Q: The target is the serine/threonine-protein kinase BtrW from Alcaligenaceae, possibly a single domain of it.

Target sequence: MPPQPDTLDLVPDQNAVAAALQWLEGIAERDAWPPKLGFGLSLSLDEALTNIVDYAFDDPATAGTPPAVTLHCRQDGTGIALEIVDNGRPHDPTKTPPPVLAASLDEAEIGGHGLRLMRHYLDELRYARSGGRNRLTLVARAG

Starting nanobody, numbered sequentially along the chain: QVQLQESGGGLVQPGGSLRLSCAASGTTFSNNLTGWYRQAPGKERELVASIWKSGSTFYAESVEGRFTISRDNVKNTLYLQMNSLKPEDTAMYYCRDHYSRSWGQGTQVTVSS

Folding the sequences together gives this model.
């Protein structure tokens, strides 16, 4: 098999998360990433991209720009940086406080409270907005 | 439609063992990143163990050496063997298929003397 490319363009539809995770796993196998690094990035990508797919494009766009997401994976010093770029509405997850609400027994969140999970597995989480695009950078380092 | 059904939970004394199962339909675990998570009352859901499509595994530090994740690709079933159980392992345990973004309903594990 040829190596997976380090860039993936996606339509943010119901298949995007699966496609992104398959793509990242391919890179991790190609480059023999330590399992903790590969798994940490995979969990973080699942959470970040799920939020984008579910919420970044929920305002009907009259501007006519088709929704798009691009992933870039690159080496960053001793680790790996994964960039997620979307053209949805502005949203900085690094500045949104986590929900402080104590969940009742009936309201326990399933899969929805991802920022604390991502910070557990990531060494850095950065956000920038420019040119009508959100750019979220996830960094995980070996060791 | 993807459905995940956990089973095998129960009440057990400290030091005991349980084996959880998660049967799947509508998805194929051998092609997916899958795992087990747990949530105690009043706490955030946390990763317990995960297995890649390739068979590589990852464990939370709190369970490493005591728990083993495995997969039966013929039965399309994910397992969690839990040994040397401690009271802090008490939680609802959930199966997750990351590709379909699906969760099971959960199975309760209670460890008390």
């Amino acid at each position: 098999m040829p190596p997976q490319p380090d860039t993936l363009d996606l339509v943010p539809d119901q298949n995007a998360v699966a496609a992104a995770l398959q793509w990242l796993e391919g890179i991790a196998e190609r480059d023999a990433w330590p399992p903790k690094l590969g798994f940490g990035l995979s969990l973080s990508l699942d959470e970040a991209l799920t939020n984008i797919v579910d919420y970044a494009f929920d305002d009907p766009a009259t501007a006519g720009t088709p929704p798009a997401v691009t992933l870039h994976c690159r080496q960053d010093g001793t680790g790996i940086a994964l960039e997620i770029v979307d053209n949805g509405r502005p949203h900085d997850p690094t500045k949104t406080p986590p929900p402080v609400l104590a969940a009742s027994l009936d309201e326990a969140e399933i899969g929805g409270h991802g920022l604390r999970l991502m910070r557990h597995y990531l060494d850095e989480l950065r956000y920038a907005r420019s040119g009508g695009r959100n750019r979220l950078t996830l960094v995980a380092r070996a060791g | 439609q993807v459905q995940l059904q956990e089973s095998g939970g129960g009440l057990v004394q400290p030091g005991g063992s349980l084996r959880l199962s998660c049967a799947a339909s509508g998805t194929t675990f051998s092609n997916n990143l899958t795992g087990w998570y747990r949530q105690a009352p009043g706490k955030e859901r946390e990763l317990v163990a995960s297995i890649w499509k390739s068979g590589s595994t990852f464990y939370a530090e709190s369970v490493e050496g005591r728990f083993t994740i495995s997969r039966d690709n013929v039965k399309n079933t994910l397992y969690l063997q839990m040994n040397s159980l401690k009271p802090e392992d008490t939680a609802m345990y959930y199966c997750r298929d990351h590709y379909s973004r699906s969760w099971g309903q959960g199975t309760q594990v209670t460890v008390s003397s």

A: Every structure here, and every gain, loss or lack of change in binding, is computed rather than measured.

Q: What is the expected binding outcome of K53Y with Y99I, relative to the starting design?

A: Likely impaired. In the nanobody's CDR3, Tyr99 lies against the target's Ala18, Leu21 and Gln22 and hydrogen-bonds to Glu25. The shorter, nonpolar Ile99 keeps only Ala18 and Leu21. In CDR2, Tyr53 retains the backbone hydrogen bond that Lys53 makes to Glu25 and adds packing against Gln22 and Glu25. However, the pose shifts, and the binder's Leu33 and Trp52 both lose the target's Phe39. Either mutation could be responsible.

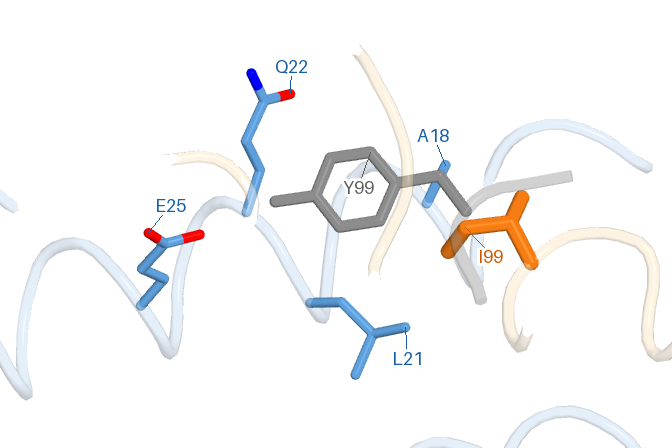
Y99I beside target Ala18, Leu21, Gln22 and Glu25, with the old side chain gray, the new one orange and the target's residues blue. Each close-up shows one of several predicted models, with close polar atoms joined by dashes; the text goes by what most predictions agree on, which may be fewer bonds.

Q: Do you expect F58I with Y99F to push affinity up or down?

A: Sharply down, by prediction, with no reliable pose. The parent, meaning the best design so far, is still the starting one. Its Phe58 in CDR2 rests against the target's Lys36, Phe39 and Tyr121, a patch that isoleucine may cover less well than a flat ring. Phe99 also lacks the hydroxyl that reaches Glu25.

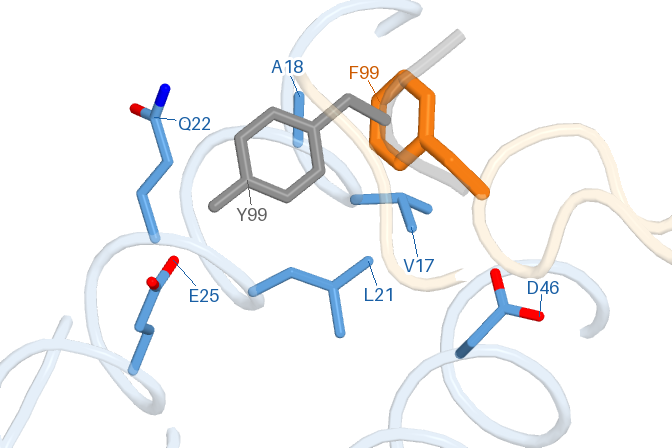
Y99F with target Val17, Ala18, Leu21, Gln22, Glu25 and Asp46.

Q: Would the binder be predicted to bind better or worse after L33G and R101T?

A: Much worse, apparently, and the complex cannot be modelled with confidence. Leu33 in CDR1 touches the target's Phe39, and glycine has no side chain to offer it. Arg101 in CDR3 lies along the target's Val17 and Thr50 and forms a salt bridge with Asp54. Threonine has neither that reach nor that charge.

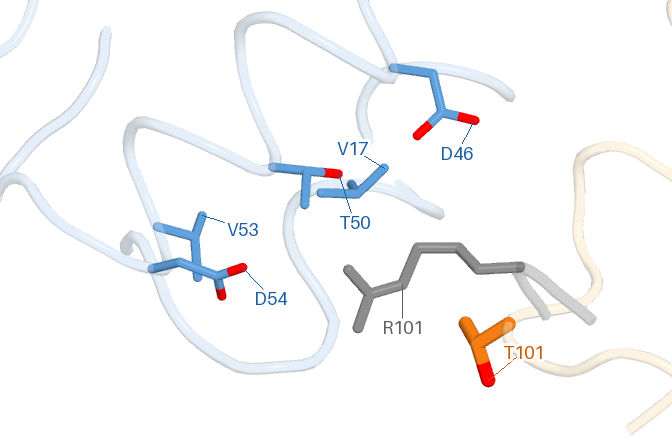
R101T with target Val17, Asp46, Thr50, Val53 and Asp54.

Q: Is W52F with T57K harmful or helpful to the modelled complex?

A: Very harmful, leaving no dependable pose. Trp52 in CDR2 spreads across the target's Glu25, Ala28, Gly38 and Phe39, while Thr57 only grazes Pro35. The smaller phenylalanine may fill that site poorly, or the new lysine may be unwelcome near the target's Lys36. This design cannot separate the two.

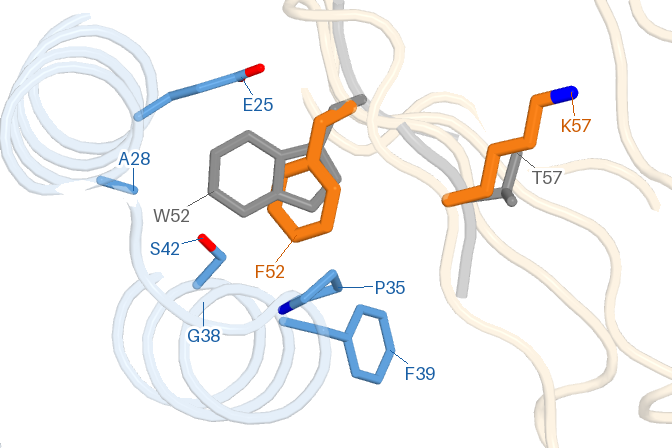
W52F and T57K with target Glu25, Ala28, Pro35, Gly38, Phe39 and Ser42.

Q: How should S50T with Y99F compare with the parent?

A: Binding is likely to be severely impaired. Ser50 in CDR2 sits against the target's Phe39, which the branched Thr50 hardly reaches. Phe99 keeps Ala18 and Gln22 but loses Leu21 and the hydrogen bond to Glu25. Both mutations are chemically modest, yet each site ends up with less contact.

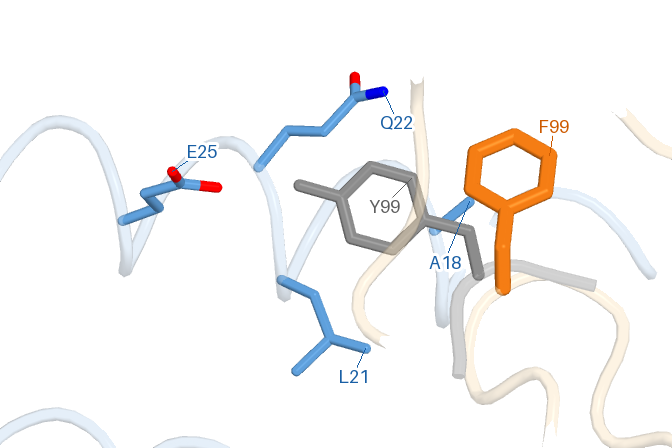
Y99F with target Ala18, Leu21, Gln22 and Glu25.

Q: In your view, does F58H with S100T move predicted affinity up or down?

A: Far down. His58 still meets the target's Lys36 and Phe39, but exchanges Phe58's packing against Tyr121 for a hydrogen bond. Position 100 in CDR3 makes no lasting target contact as either serine or threonine. That points tentatively to the histidine: a polar ring may suit this aromatic patch poorly, even with a hydrogen bond.

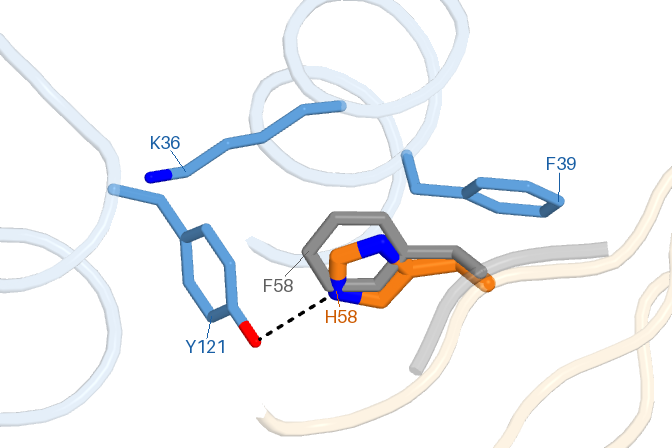
F58H with target Lys36, Phe39 and Tyr121.

Q: Should the binder bind better or worse after S54N and Y99S?

A: Worse, according to the prediction. Ser54 in CDR2 only brushes the target's Glu25 and Glu29, whereas Asn54 bonds to Glu25 through its backbone and also hydrogen-bonds to Glu29. Ser99, though, keeps just Ala18 among the tyrosine's partners. The new polar contacts seem not to repay that lost coverage.

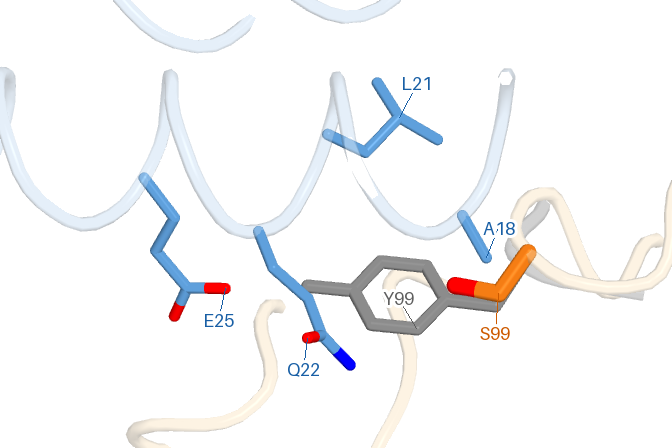
Y99S with target Ala18, Leu21, Gln22 and Glu25.

Q: Is S50T with Y99V expected to harm or help the complex?

A: To harm it. Thr50 stays against the target's Phe39 this time, but Val99 reaches only Ala18, giving up Leu21, Gln22 and Glu25. The drop is smaller than with S50T and Y99F, so beside Thr50, valine fares better than phenylalanine. Simply keeping a ring at position 99 appears not to be enough.

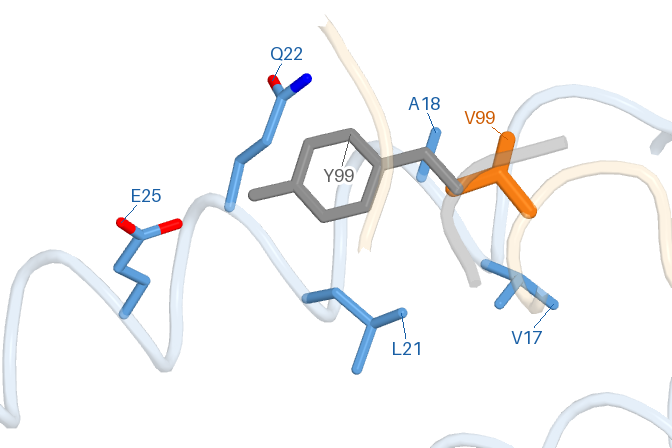
Y99V with target Val17, Ala18, Leu21, Gln22 and Glu25.

Q: What is the outlook for binding with R96H and R101V, relative to the parent?

A: Likely much poorer, and no credible pose emerges. These CDR3 arginines form salt bridges along an acidic stretch of target helix, Arg96 with Asp46 and Arg101 with Asp54. Histidine is shorter and mostly uncharged, and valine is nonpolar, so both bridges are probably lost.

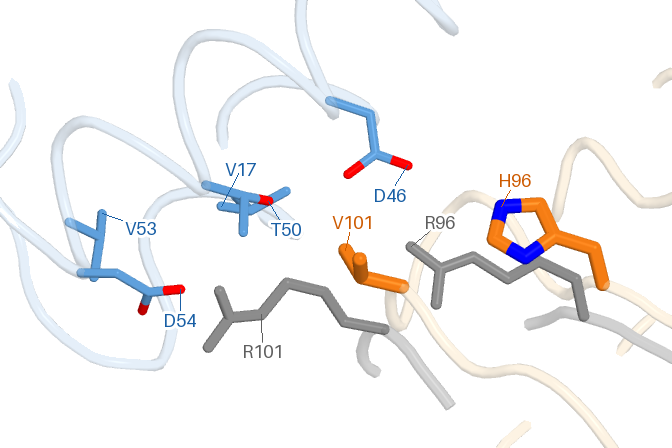
R101V and R96H with target Val17, Asp46, Thr50, Val53 and Asp54.

Q: Which way would you expect W52Y with K53R to push affinity?

A: Up, in the prediction, and this design becomes the parent. Tyr52 gives up the tryptophan's packing on the target's Ala28 and Gly38 but stays against Glu25 and Phe39. It adds hydrogen bonds to Ser42 and to the backbone of Gly38 and Phe39, so a ring tipped with a hydroxyl seems well matched here. Arg53 keeps the backbone bond to Glu25 and gains packing against Gln22 and Glu25. Meanwhile, the binder's Tyr99 moves its hydrogen bond from Glu25 to the backbone of Gln22. The gain belongs to the pair, since neither mutation appears alone.

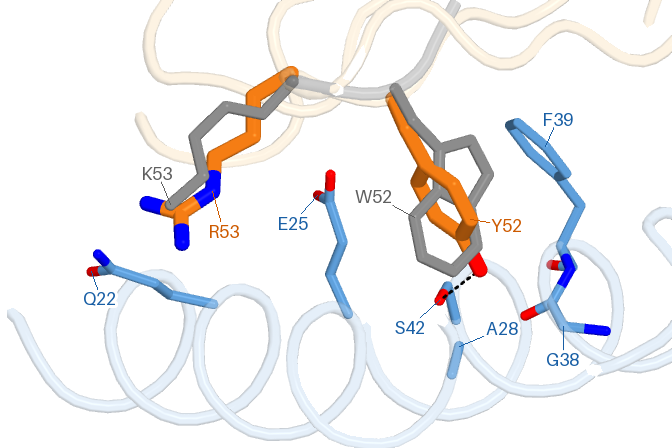
W52Y and K53R with target Gln22, Glu25, Ala28, Gly38, Phe39 and Ser42.

Q: Would modelled binding be better or worse after S50K and Y52A?

A: Far worse, with no trustworthy pose. Alanine removes both the ring that meets the target's Glu25 and Phe39 and the hydroxyl available to Ser42 and the nearby backbone. Lysine puts a long, charged chain where the small Ser50 adjoins Phe39, which may cause crowding.

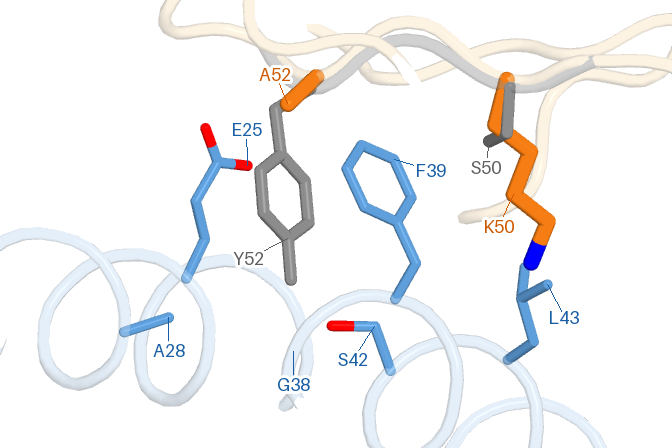
Y52A and S50K, laid onto the parent's pose, with target Glu25, Ala28, Gly38, Phe39, Ser42 and Leu43.

Q: Is L33F with S100T predicted to be harmful or helpful?

A: Helpful, so both mutations join Tyr52 and Arg53 in the new parent. In the previous parent, Leu33 touches the target's Leu21 and Phe39. Phe33 keeps these and extends to Glu25, Ser42 and Leu43, apparently filling more of the space between two helices. The binder's Tyr99 lets go of the Gln22 backbone, regains its hydrogen bond to Glu25 and packs there too, while Ser54 loses a backbone bond to Glu25. Position 100 again has no steady contact, making Phe33 the likelier cause, though an indirect effect of Thr100 remains possible.

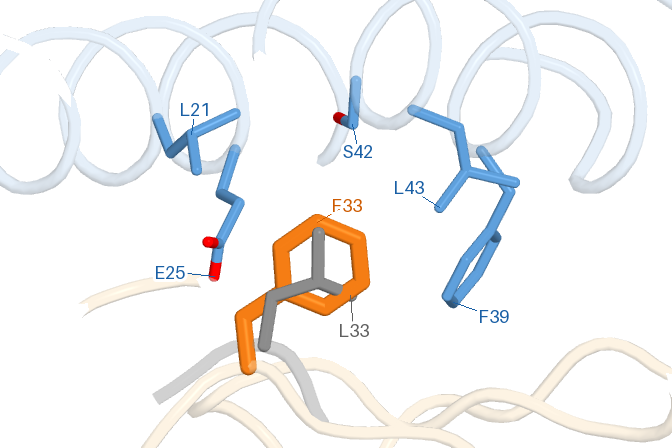
L33F with target Leu21, Glu25, Phe39, Ser42 and Leu43.

Q: How is Y52S with R96H expected to bind, compared with that parent?

A: Likely far more weakly, and its placement on the target is uncertain. Serine has a hydroxyl, but is probably too short to reproduce Tyr52's hydrogen bonds or its packing against the target's Glu25, Phe39 and Ser42. His96 is also unlikely to preserve the salt bridge to Asp46.

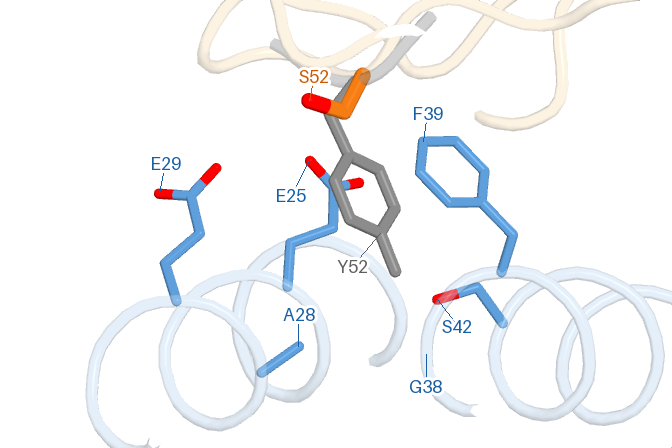
Y52S, laid onto the parent's pose, with target Glu25, Ala28, Glu29, Gly38, Phe39 and Ser42.

Q: I'd welcome your opinion on whether Y52R with R101Y sends affinity up or down.

A: The prediction is steeply down, without a convincing pose. The binder keeps the same composition, but a ring and a charge change places. The flexible Arg52 may not reproduce the tyrosine's fit against the target's Phe39 and Ser42. Tyr101 could conceivably cover Val17 and Thr50, but cannot form a salt bridge with Asp54.

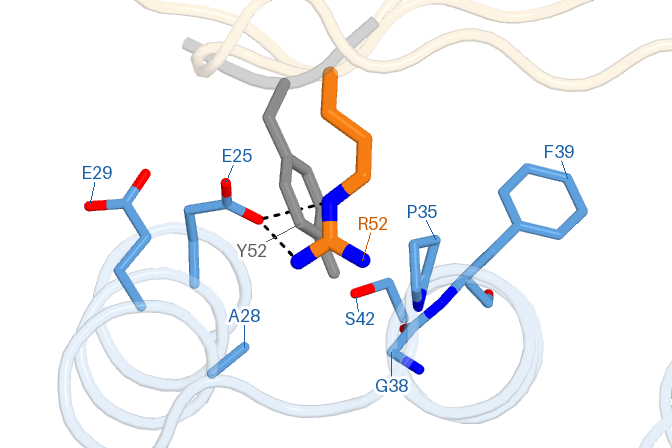
Y52R with target Glu25, Ala28, Glu29, Pro35, Gly38, Phe39 and Ser42.

Q: Would you expect better or worse binding after R53L and H98R?

A: Much worse, it seems, and no pose is well supported. His98 in CDR3 nestles against the target's Leu43 and Asp46 and hydrogen-bonds to the latter. Arginine might look attractive beside an aspartate, but it is longer, and the binder's Arg96 already pairs with Asp46, so crowding or repulsion is plausible. Arg53 bonds to Glu25 through its backbone, which leucine could also do, although it removes a positive charge near that glutamate.

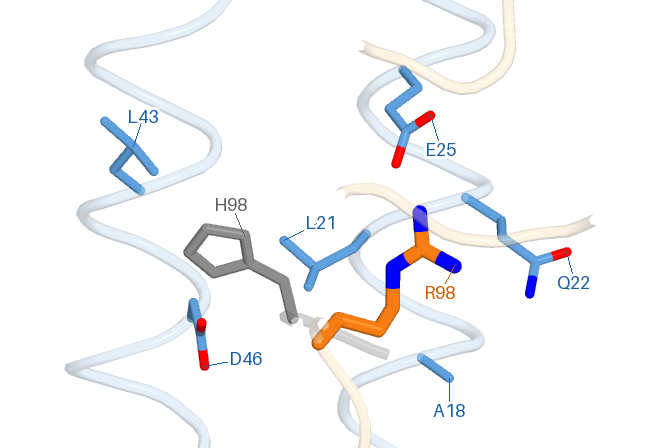
H98R, laid onto the parent's pose, with target Ala18, Leu21, Gln22, Glu25, Leu43 and Asp46.

Q: Which design comes out best overall?

A: The one carrying L33F, W52Y, K53R and S100T. It is predicted to bind far better than the starting nanobody, and its interface is modelled with confidence.

Final sequence: QVQLQESGGGLVQPGGSLRLSCAASGTTFSNNFTGWYRQAPGKERELVASIYRSGSTFYAESVEGRFTISRDNVKNTLYLQMNSLKPEDTAMYYCRDHYTRSWGQGTQVTVSS

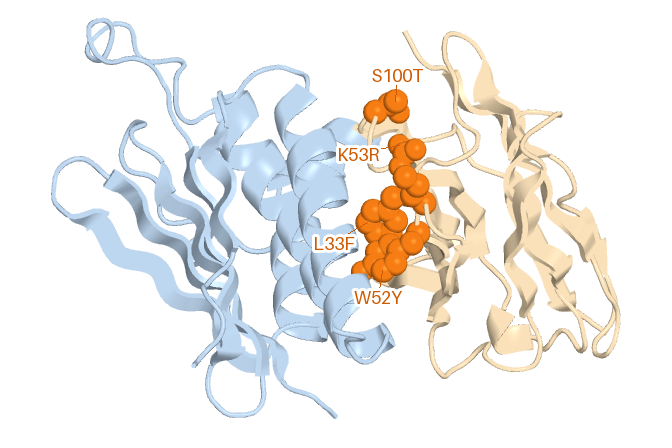
The whole final complex, with the target pale blue, the binder pale orange and the side chains that differ from the start as orange spheres.

Q: What does this target want from a binder?

A: The predictions favor aromatic side chains around the target's Phe39. On the binder, that means phenylalanine at 33 reaching Leu21 and Leu43, tyrosine at 52 bonding to Ser42 and the nearby backbone, and phenylalanine at 58 against Lys36 and Tyr121, with a small serine at 50. Tyr99 covers the target helix from Ala18 to Glu25, and no design replacing it does as well.

They also favor matching the target's charges: the binder's Arg96 and His98 at Asp46, Arg101 at Asp54, and framework Glu44 at Arg116. Binder Arg53 and Ser54 hydrogen-bond to Glu25 and Glu29, and framework Leu47 meets Leu43 and Tyr121, although positions 44 and 47 are never varied.

The changes to avoid appear to be cutting back the side chain at 33, losing the tyrosine at 52 or 99, replacing the ring at 58 with a branched or polar group, enlarging 50 or 98, and removing the CDR3 arginines. Because the mutations all come in pairs, these preferences for single positions remain inferences.